Q: The target is a ferrous iron transporter FeoA-like domain-containing protein from Gammaproteobacteria.

Target sequence: MRLAQCQNGQIAQITHLDGDVNMKMRLVNLGFHTNSVVELIMSRGNNLVVTVDGSRFALDKDIAELISVERLA

Starting antibody Fv: VH: QVQLVQSGAEVKKPGASVKVSCKASGYTSIYSVMHWVRQAPGQGLEWMGNISLFNGNTKYAPRLQDRVTMTRDTSTSTVYMELSSLRSEDTAVYYCARRELSSTGFAYWGQGTTVTVSS VL: DVVMTQSPLSLPVTLGQPASISCKSSQSPPDMMEIVEVNWFQQRPGQSPRRLIYEDSNRASGVPDRFSGSGSGTDFTLKISRVEAEDVGVYYCMQNLGQLWTFGQGTRLEIK

The two are predicted to dock like this:
Amino acid sequence: MRLAQCQNGQIAQITHLDGDVNMKMRLVNLGFHTNSVVELIMSRGNNLVVTVDGSRFALDKDIAELISVERLA
Amino acid sequence: QVQLVQSGAEVKKPGASVKVSCKASGYTSIYSVMHWVRQAPGQGLEWMGNISLFNGNTKYAPRLQDRVTMTRDTSTSTVYMELSSLRSEDTAVYYCARRELSSTGFAYWGQGTTVTVSS
Amino acid sequence: DVVMTQSPLSLPVTLGQPASISCKSSQSPPDMMEIVEVNWFQQRPGQSPRRLIYEDSNRASGVPDRFSGSGSGTDFTLKISRVEAEDVGVYYCMQNLGQLWTFGQGTRLEIK
């Protein structure tokens, strides 16, 4: 599933990143890499607020669609 | 209620290594990240790094990354912090800390482990 | 590297008076997606640190409402509306930026 499809409070693990090399590098440098644990905090308009390893990020839904995850809880 | 219980005080010589444990009890989540923070006598808090209990991924403070290693044992809900090539400036109280799932702050702190490095 | 600078480092306060502690980050986030938030901790003598404020302005459970946090960008403030004797201790700000956690130097609050 995609990170954009998670519900508020869901915990998931990143399995795959799509997009071009520059976007993948940007996401990895922020901590979004394979096996990273993410939590969806909330959706706000066209943005998602998530955490990765304790850091909070505001992602566009378009960017969240590039992030494949597996539900953990 | 979550409790973080650390191993006992250590006295070491310069050049040695120390390994401090931190065991979580009560409600624990394998998705949790455990942080290590140290405090030299009369000094402030210094973040050392963290480890994911779920996948073992680590991030270390750049000042310490050459000397610190963190590991975990998921079966006992225990994390370990090992600091090598000890110097007198490593004399400190070492804390483990972790967040709640719903917040980003360090909600839970261990009792601290005093490590003394002296010749 | 991010440096968190607290001021003042020593804060003598008369009981019942307000106190204010500033915390300034040396960097803004290099990526607009990263949300910069500050957490505040209290450490009483001989004790482990205790969380007061998380995510800039949220009071932790059991923290009196005389404590408040505010700020944005690189400048953050902890306020105590009326200092009580139990507030004696050292106060630390902390932020996470670039997957690194950085504490300020601490502010020692004392009753004068």
């Amino acid at each position: 599933m995609r990170l954009a499809q998670c519900q508020n409070g869901q915990i998931a693990q990143i399995t795959h990143l799509d997009g071009d090399v520059n976007m993948k590098m940007r996401l990895v440098n922020l901590g979004f890499h394979t096996n990273s644990v993410v939590e969806l905090i909330m959706s706000r308009g066209n943005n998602l607020v998530v955490t990765v390893d304790g850091s909070r990020f505001a992602l566009d839904k378009d960017i969240a669609e590039l992030i494949s995850v597996e539900r953990l809880a | 209620q979550v409790q973080l219980v650390q191993s006992g005080a250590e006295v070491k010589k310069p050049g040695a290594s120390v390994k401090v444990s931190c065991k979580a009890s009560g409600y624990t989540s394998i998705y949790s990240v455990m942080h290590w923070v140290r405090q030299a006598p009369g000094q402030g808090l210094e973040w050392m790094g963290n480890i994911s209990l779920f996948n073992g991924n680590t991030k270390y403070a750049p000042r310490l990354q050459d000397r610190v290693t963190m590991t975990r044992d998921t079966s006992t809900s225990t994390v370990y912090m090992e600091l090598s090539s000890l110097r007198s400036e490593d004399t400190a109280v070492y804390y483990c800390a972790r967040r709640e799932l719903s917040s980003t702050g360090f909600a839970y702190w261990g009792q601290g482990t005093t490590v003394t490095v002296s010749s | 590297d991010v440096v968190m600078t607290q001021s003042p480092l020593s804060l003598p306060v008369t009981l019942g008076q307000p106190a204010s502690i500033s915390c300034k980050s040396s960097q803004s986030p290099p990526d607009m997606m990263e949300i910069v938030e500050v957490n505040w901790f209290q450490q009483r003598p001989g004790q482990s640190p205790r969380r007061l404020i998380y995510e800039d302005s949220n009071r932790a459970s059991g923290v009196p409402d005389r404590f408040s946090g505010s700020g944005s960008g690189t400048d953050f403030t902890l306020k105590i509306s009326r200092v009580e004797a139990e507030d004696v201790g050292v106060y630390y700000c902390m932020q996470n930026l670039g997957q690194l956690w950085t504490f300020g130097q601490g502010t020692r609050l004392e009753i004068k």

A: All structures and binding outcomes here are computed predictions, not measurements.

Q: Numbering runs sequentially along each chain, with H: and L: marking the binder's heavy and light chains and target residues left unprefixed. The first mutant is L:Met33Asn/L:Glu37Asp. L:Met33 lies against Arg26, Leu30, Leu59 and Ile63 and shares a backbone hydrogen bond with Ala58, while L:Glu37 rests on Arg56 in a salt bridge. Does this mutant weaken or strengthen the association?

A: It is predicted to weaken it greatly. No reliable binding pose emerges, so there are no new contacts to examine. A short, polar asparagine probably suits methionine's largely hydrophobic surroundings poorly, but this mutant alone cannot separate the edits.

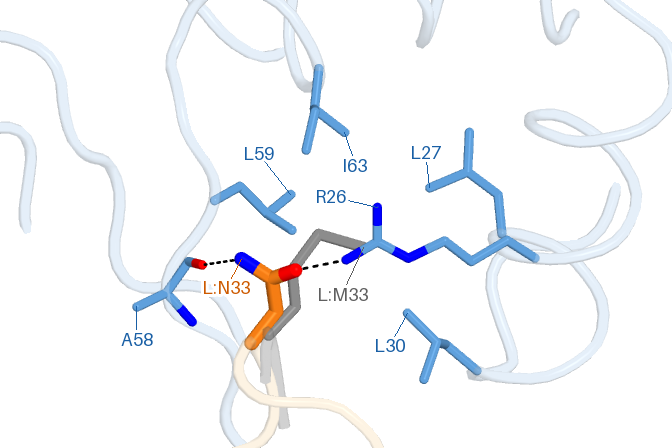
L:Met33Asn is shown near Arg26, Leu30, Leu59 and Ile63, with the old side chain gray, the new one orange and target residues blue. The close-ups each come from a single predicted structure, whose polar contacts are dashed; the description keeps to bonds found in a majority of the models.

Q: H:Phe54 touches Gln13 and Leu72, and L:Asp31 sits against Arg26 and Leu30, forming a salt bridge with the arginine. Is H:Phe54Asn/L:Asp31Gln a downgrade from the starting design?

A: Yes, a large predicted downgrade. Again the binder cannot be placed with confidence. Losing the aromatic surface, the negative charge or both could be responsible.

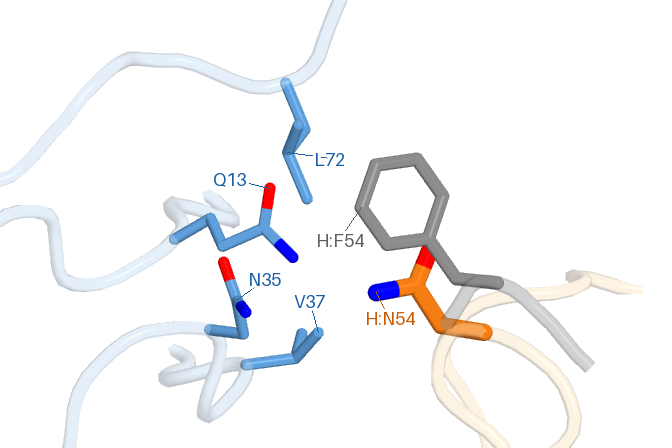
H:Phe54Asn is shown with the target's Gln13, Asn35, Val37 and Leu72.

Q: L:Glu55 forms a salt bridge with Arg56. Is complex formation favoured or disfavoured by L:Glu55Asp?

A: Neither, by prediction, so the edit is not kept. Aspartate preserves the bridge, suggesting that either acid can serve here. Elsewhere, H:Ser102 gains a backbone hydrogen bond to Glu39, and H:Thr104 loses contact with Arg56.

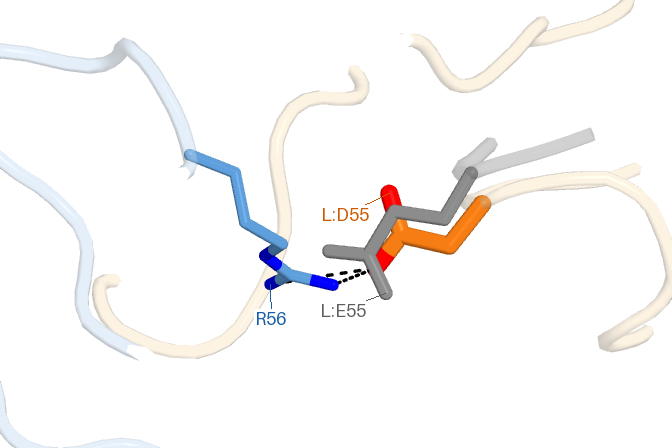
L:Glu55Asp is shown beside the target's Arg56.

Q: H:Tyr31 leans on Ile11 and Leu72. Is H:Tyr31Phe tolerated without loss of affinity?

A: Yes, with predicted affinity about unchanged, and the starting design stays. Phenylalanine keeps those contacts and also reaches Ala73. The ring appears to matter more than the hydroxyl on this hydrophobic patch.

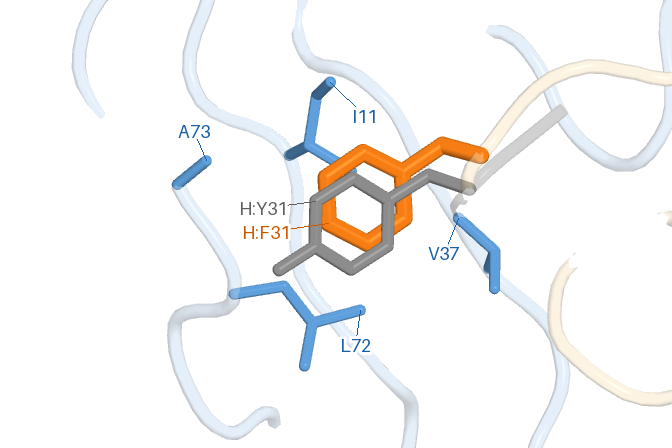
H:Tyr31Phe is shown with the target's Ile11, Val37, Leu72 and Ala73.

Q: L:Glu37Asp, now alone, shortens an acid that touches and pairs with Arg56. Does it weaken or strengthen the association?

A: It strengthens the modelled association, and this becomes the best design so far. Aspartate retains both the packing and the salt bridge, so the contacts do not explain the gain. The result does point to L:Met33Asn as the damaging edit in the first mutant.

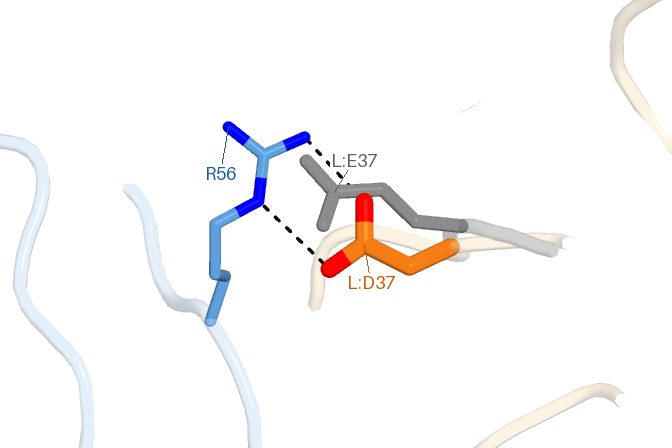
L:Glu37Asp is shown next to the target's Arg56.

Q: In that design, L:Met32 has no consistent target contact, and L:Gln99 hydrogen bonds to the backbone of Leu30. Should adding L:Met32Pro/L:Gln99Gly be considered a downgrade?

A: No, it is a predicted upgrade, and both edits carry forward. L:Pro32 only grazes Arg26, L:Gly99 just brushes Ser55, and L:Asp37 loses its packing against Arg56, so the contacts offer little explanation. Proline might steady its loop, or glycine might relieve strain, but neither can be credited alone.

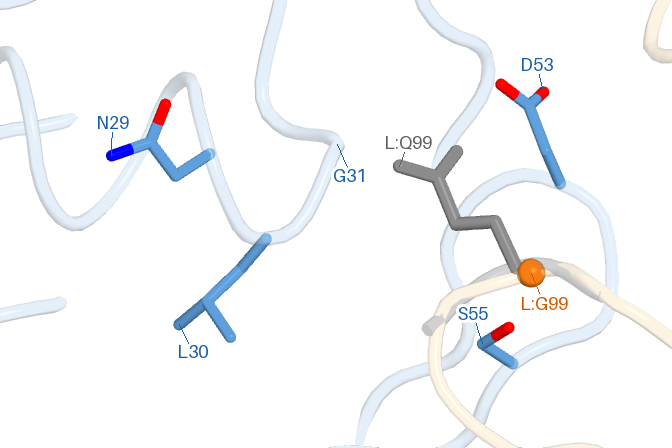
L:Gln99Gly is shown near the target's Leu30, Gly31 and Ser55.

Q: H:Tyr31 now touches Ile11, Leu72 and Ala73 and hydrogen bonds to the Leu72 backbone. Is complex formation favoured or disfavoured by H:Tyr31Phe in this setting?

A: Neither; predicted formation is essentially unaffected, and tyrosine stays. Phenylalanine covers the same residues without the hydrogen bond, which suggests that the bond adds little.

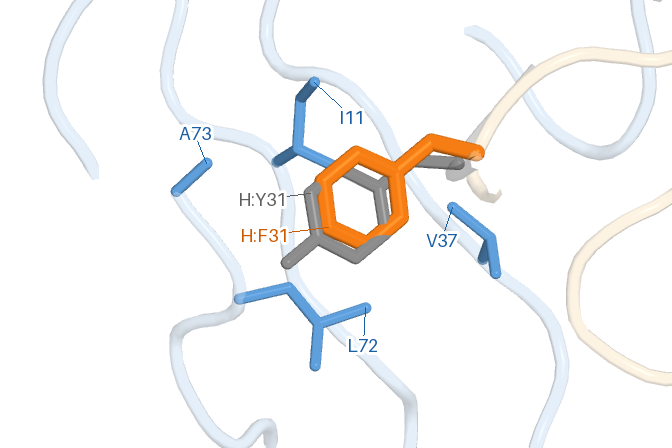
H:Tyr31Phe is shown among the target's Ile11, Val37, Leu72 and Ala73.

Q: H:Tyr31Pro/L:Ile35Val replaces that same tyrosine along with L:Ile35, which contacts Val49, Arg56, Phe57 and Ala58 and bonds backbone to backbone with Arg56. Is it tolerated without loss of affinity?

A: No, predicted affinity falls sharply. H:Pro31 makes no lasting contact, although H:Phe54 picks up Ile11. L:Val35 keeps the backbone bond and most of the packing but no longer reaches Val49. Both edits remove hydrophobic contact with the target's strands, so either could contribute.

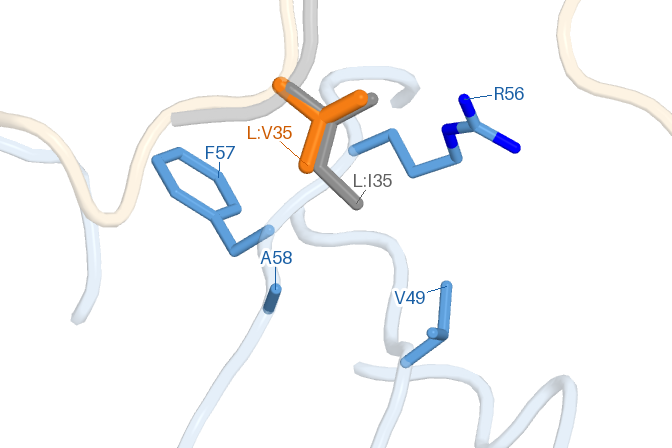
L:Ile35Val is shown with the target's Val49, Arg56, Phe57 and Ala58.

Q: L:Met33 sits among Arg26, Leu30, Leu59 and Ile63. L:Asn96 rests on Ser55 and hydrogen bonds to it and to the Gly54 backbone. Does L:Met33Trp/L:Asn96Tyr weaken or strengthen the association?

A: It is predicted to weaken it severely. L:Trp33 keeps methionine's contacts and adds Met23 and Leu27. L:Tyr96 lies on Ser55 and Phe57, trading asparagine's hydrogen bonds for bonding to the Leu30 backbone. Elsewhere, H:Thr104 gains Gly54, L:Glu34 gains Leu30 and H:Tyr31 loses Ala73. Crowding by the large rings or the lost hydrogen bonds may outweigh the added contact.

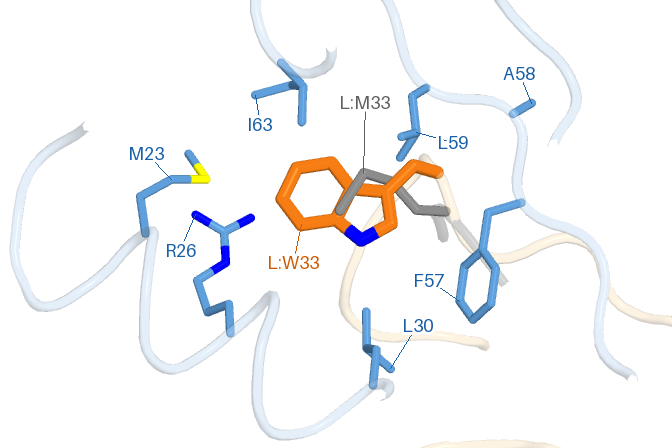
L:Met33Trp is shown near the target's Met23, Arg26, Leu30, Leu59 and Ile63.

Q: L:Ile35Tyr changes only the isoleucine lying against Val49, Arg56, Phe57 and Ala58. Is it a downgrade from the best design so far?

A: Yes, the computed drop is large. Tyrosine holds the backbone bond to Arg56 and most of the packing but loses Ala58, while H:Tyr31 loses Ala73. A long aromatic side chain may fit this strand surface badly enough to shift the binder.

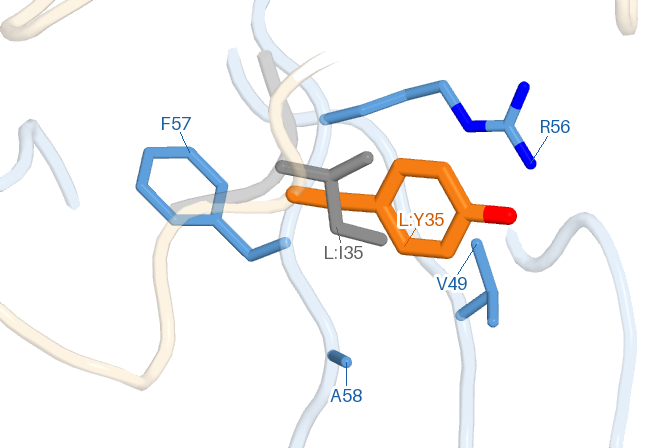
L:Ile35Tyr is shown against the target's Val49, Arg56, Phe57 and Ala58.

Q: H:Phe54 now covers Gln13, Val37 and Leu72, and H:Asn55 hydrogen bonds to the Asn35 backbone. Is complex formation favoured or disfavoured by H:Phe54Tyr/H:Asn55Tyr?

A: Disfavoured, according to the prediction. H:Tyr54 has no stable contact, while H:Tyr55 gives up Asn35 to lie on Gln13 and Val37, hydrogen bonding to Gln13. H:Tyr31 also loses Ala73. H:Tyr55 seems to take over part of phenylalanine's site without making up for what is lost.

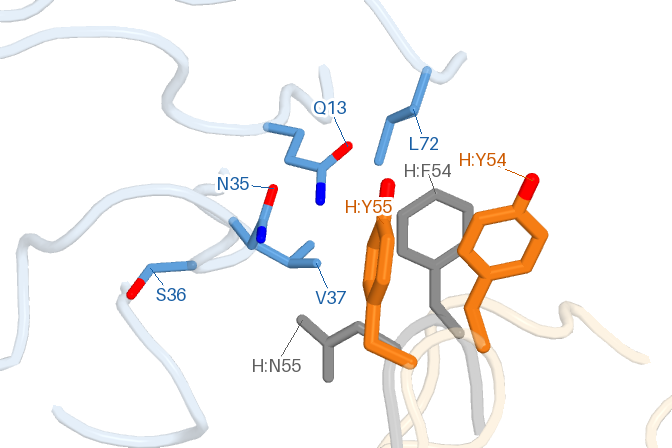
H:Phe54Tyr/H:Asn55Tyr is shown with the target's Gln13, Asn35, Val37 and Leu72.

Q: L:Glu34 touches Phe57, and its neighbour L:Ile35 contacts Val49 and the strand from Arg56 to Ala58. Is L:Glu34Gly/L:Ile35Leu tolerated without loss of affinity?

A: No, the predicted loss is large, and no dependable pose is found. Glycine may loosen the segment that pairs with the target's backbone, or leucine's different branching may spoil the fit.

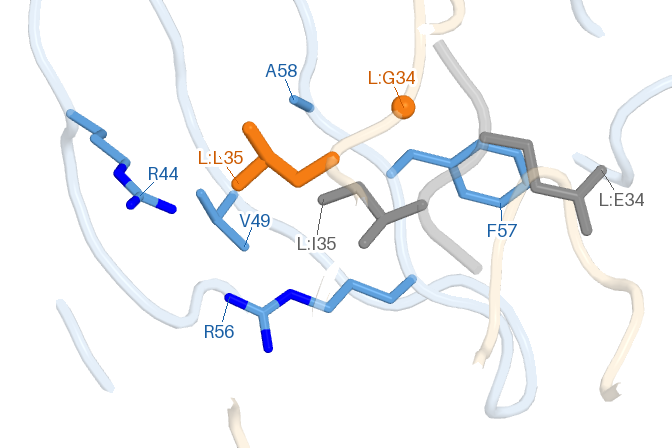
L:Glu34Gly/L:Ile35Leu is shown near the target's Val49, Arg56, Phe57 and Ala58.

Q: H:Val33 contacts Asp53 in a target loop, and H:Leu101 rests on Ile11. Does H:Val33Leu/H:Leu101His weaken or strengthen the association?

A: It strengthens the predicted association, and both edits join the best design so far. H:Leu33 still contacts Asp53, H:His101 only skims Ile11 and Glu39, and H:Tyr31 loses Ala73, so the contacts give no clear reason. Leucine may fill its space better, or polar histidine may suit the neighbourhood of Glu39, but neither edit is isolated.

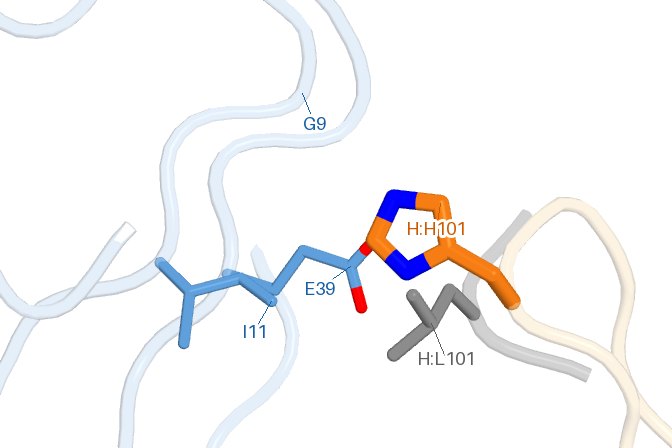
H:Leu101His is shown with the target's Gly9, Ile11 and Glu39.

Q: L:Asp31 forms a salt bridge with Arg26 and touches Leu30. Should L:Asp31Glu be considered a downgrade?

A: Yes, a predicted downgrade. Glutamate keeps both interactions, but nearby L:Met33 loses Leu30 and Ile63. Accommodating the longer acid probably nudges the loop and draws methionine partly out of its site.

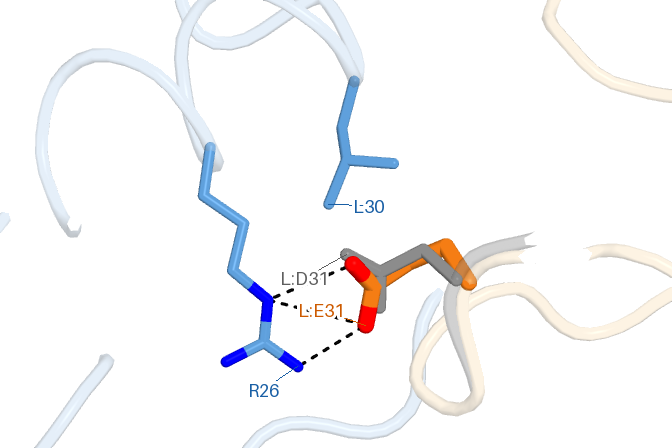
L:Asp31Glu is shown beside the target's Arg26 and Leu30.

Q: H:Tyr31 now lies on Ile11 and Leu72, and L:Met33 on Arg26, Leu30, Leu59 and Ile63. Is complex formation favoured or disfavoured by H:Tyr31Ile/L:Met33Val?

A: It is computed to be disfavoured, so neither edit is kept. H:Ile31 retains Ile11 but exchanges Leu72 for Val37. L:Val33 keeps Leu30, Leu59 and the backbone bond to Ala58, but loses Arg26 and Ile63. Both replacements may be too short to span their sites.

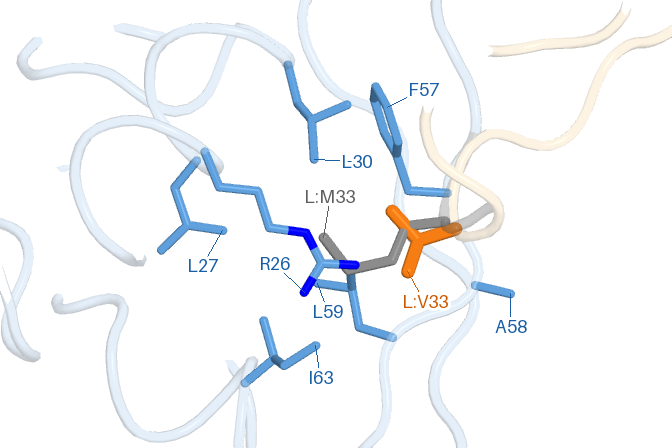
L:Met33Val is shown among the target's Arg26, Leu30, Ala58, Leu59 and Ile63.

Q: Which design ranks best overall?

A: The one carrying H:Val33Leu/H:Leu101His/L:Met32Pro/L:Glu37Asp/L:Gln99Gly. It is predicted to bind far better than the start, and its interface is modelled with confidence.

Its sequence: VH: QVQLVQSGAEVKKPGASVKVSCKASGYTSIYSLMHWVRQAPGQGLEWMGNISLFNGNTKYAPRLQDRVTMTRDTSTSTVYMELSSLRSEDTAVYYCARREHSSTGFAYWGQGTTVTVSS VL: DVVMTQSPLSLPVTLGQPASISCKSSQSPPDPMEIVDVNWFQQRPGQSPRRLIYEDSNRASGVPDRFSGSGSGTDFTLKISRVEAEDVGVYYCMQNLGGLWTFGQGTRLEIK

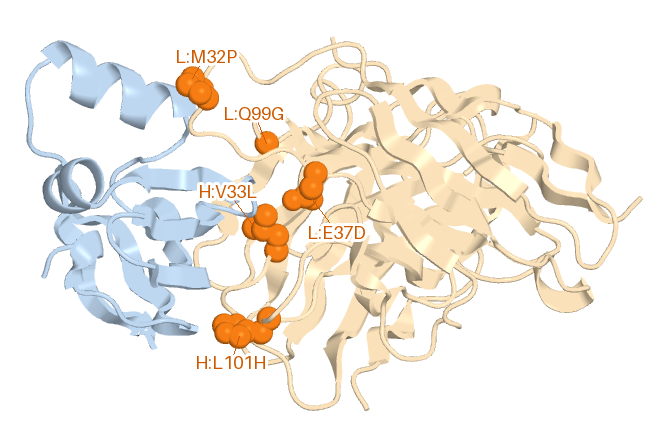
The final complex is shown with the target pale blue, the binder pale orange and side chains that differ from the start as orange spheres.

Q: What does this target want from a binder?

A: The predictions favour a light-chain CDR1 loop laid along the target's strand, with backbone hydrogen bonds from L:Met33 to Ala58 and from L:Ile35 to Arg56. Long, flexible methionine appears to suit the largely helical site formed by Arg26, Leu30, Leu59 and Ile63, and compact isoleucine reaches both Val49 and Ala58. Every mutant altering either residue ranks lower, though only L:Ile35Tyr does so as a single edit.

They also favour acids facing the target's arginines. Aspartate beats glutamate at L:31, opposite Arg26, and at L:37, opposite Arg56, while either serves at L:55. Nearby, the best design keeps L:Glu34 against Phe57, L:Trp101 against Gly54 and the small, polar L:Asn96 bonded to Gly54 and Ser55.

On the heavy chain, they favour tyrosine or phenylalanine at H:31 over Ile11 and Leu72, and keeping H:Phe54 over Gln13, Val37 and Leu72. H:Leu33 meets Asp53, H:Thr104 touches Arg56 and H:Arg99 pairs with Glu39. L:Met32Pro/L:Gln99Gly and H:Val33Leu/H:Leu101His are supported only as pairs.

The predictions argue against lengthening those aspartates or putting tyrosine at L:35. Less directly, they argue against short or polar residues at L:33, large rings at L:33 and L:96 together, and removing the aromatics at H:31 and H:54.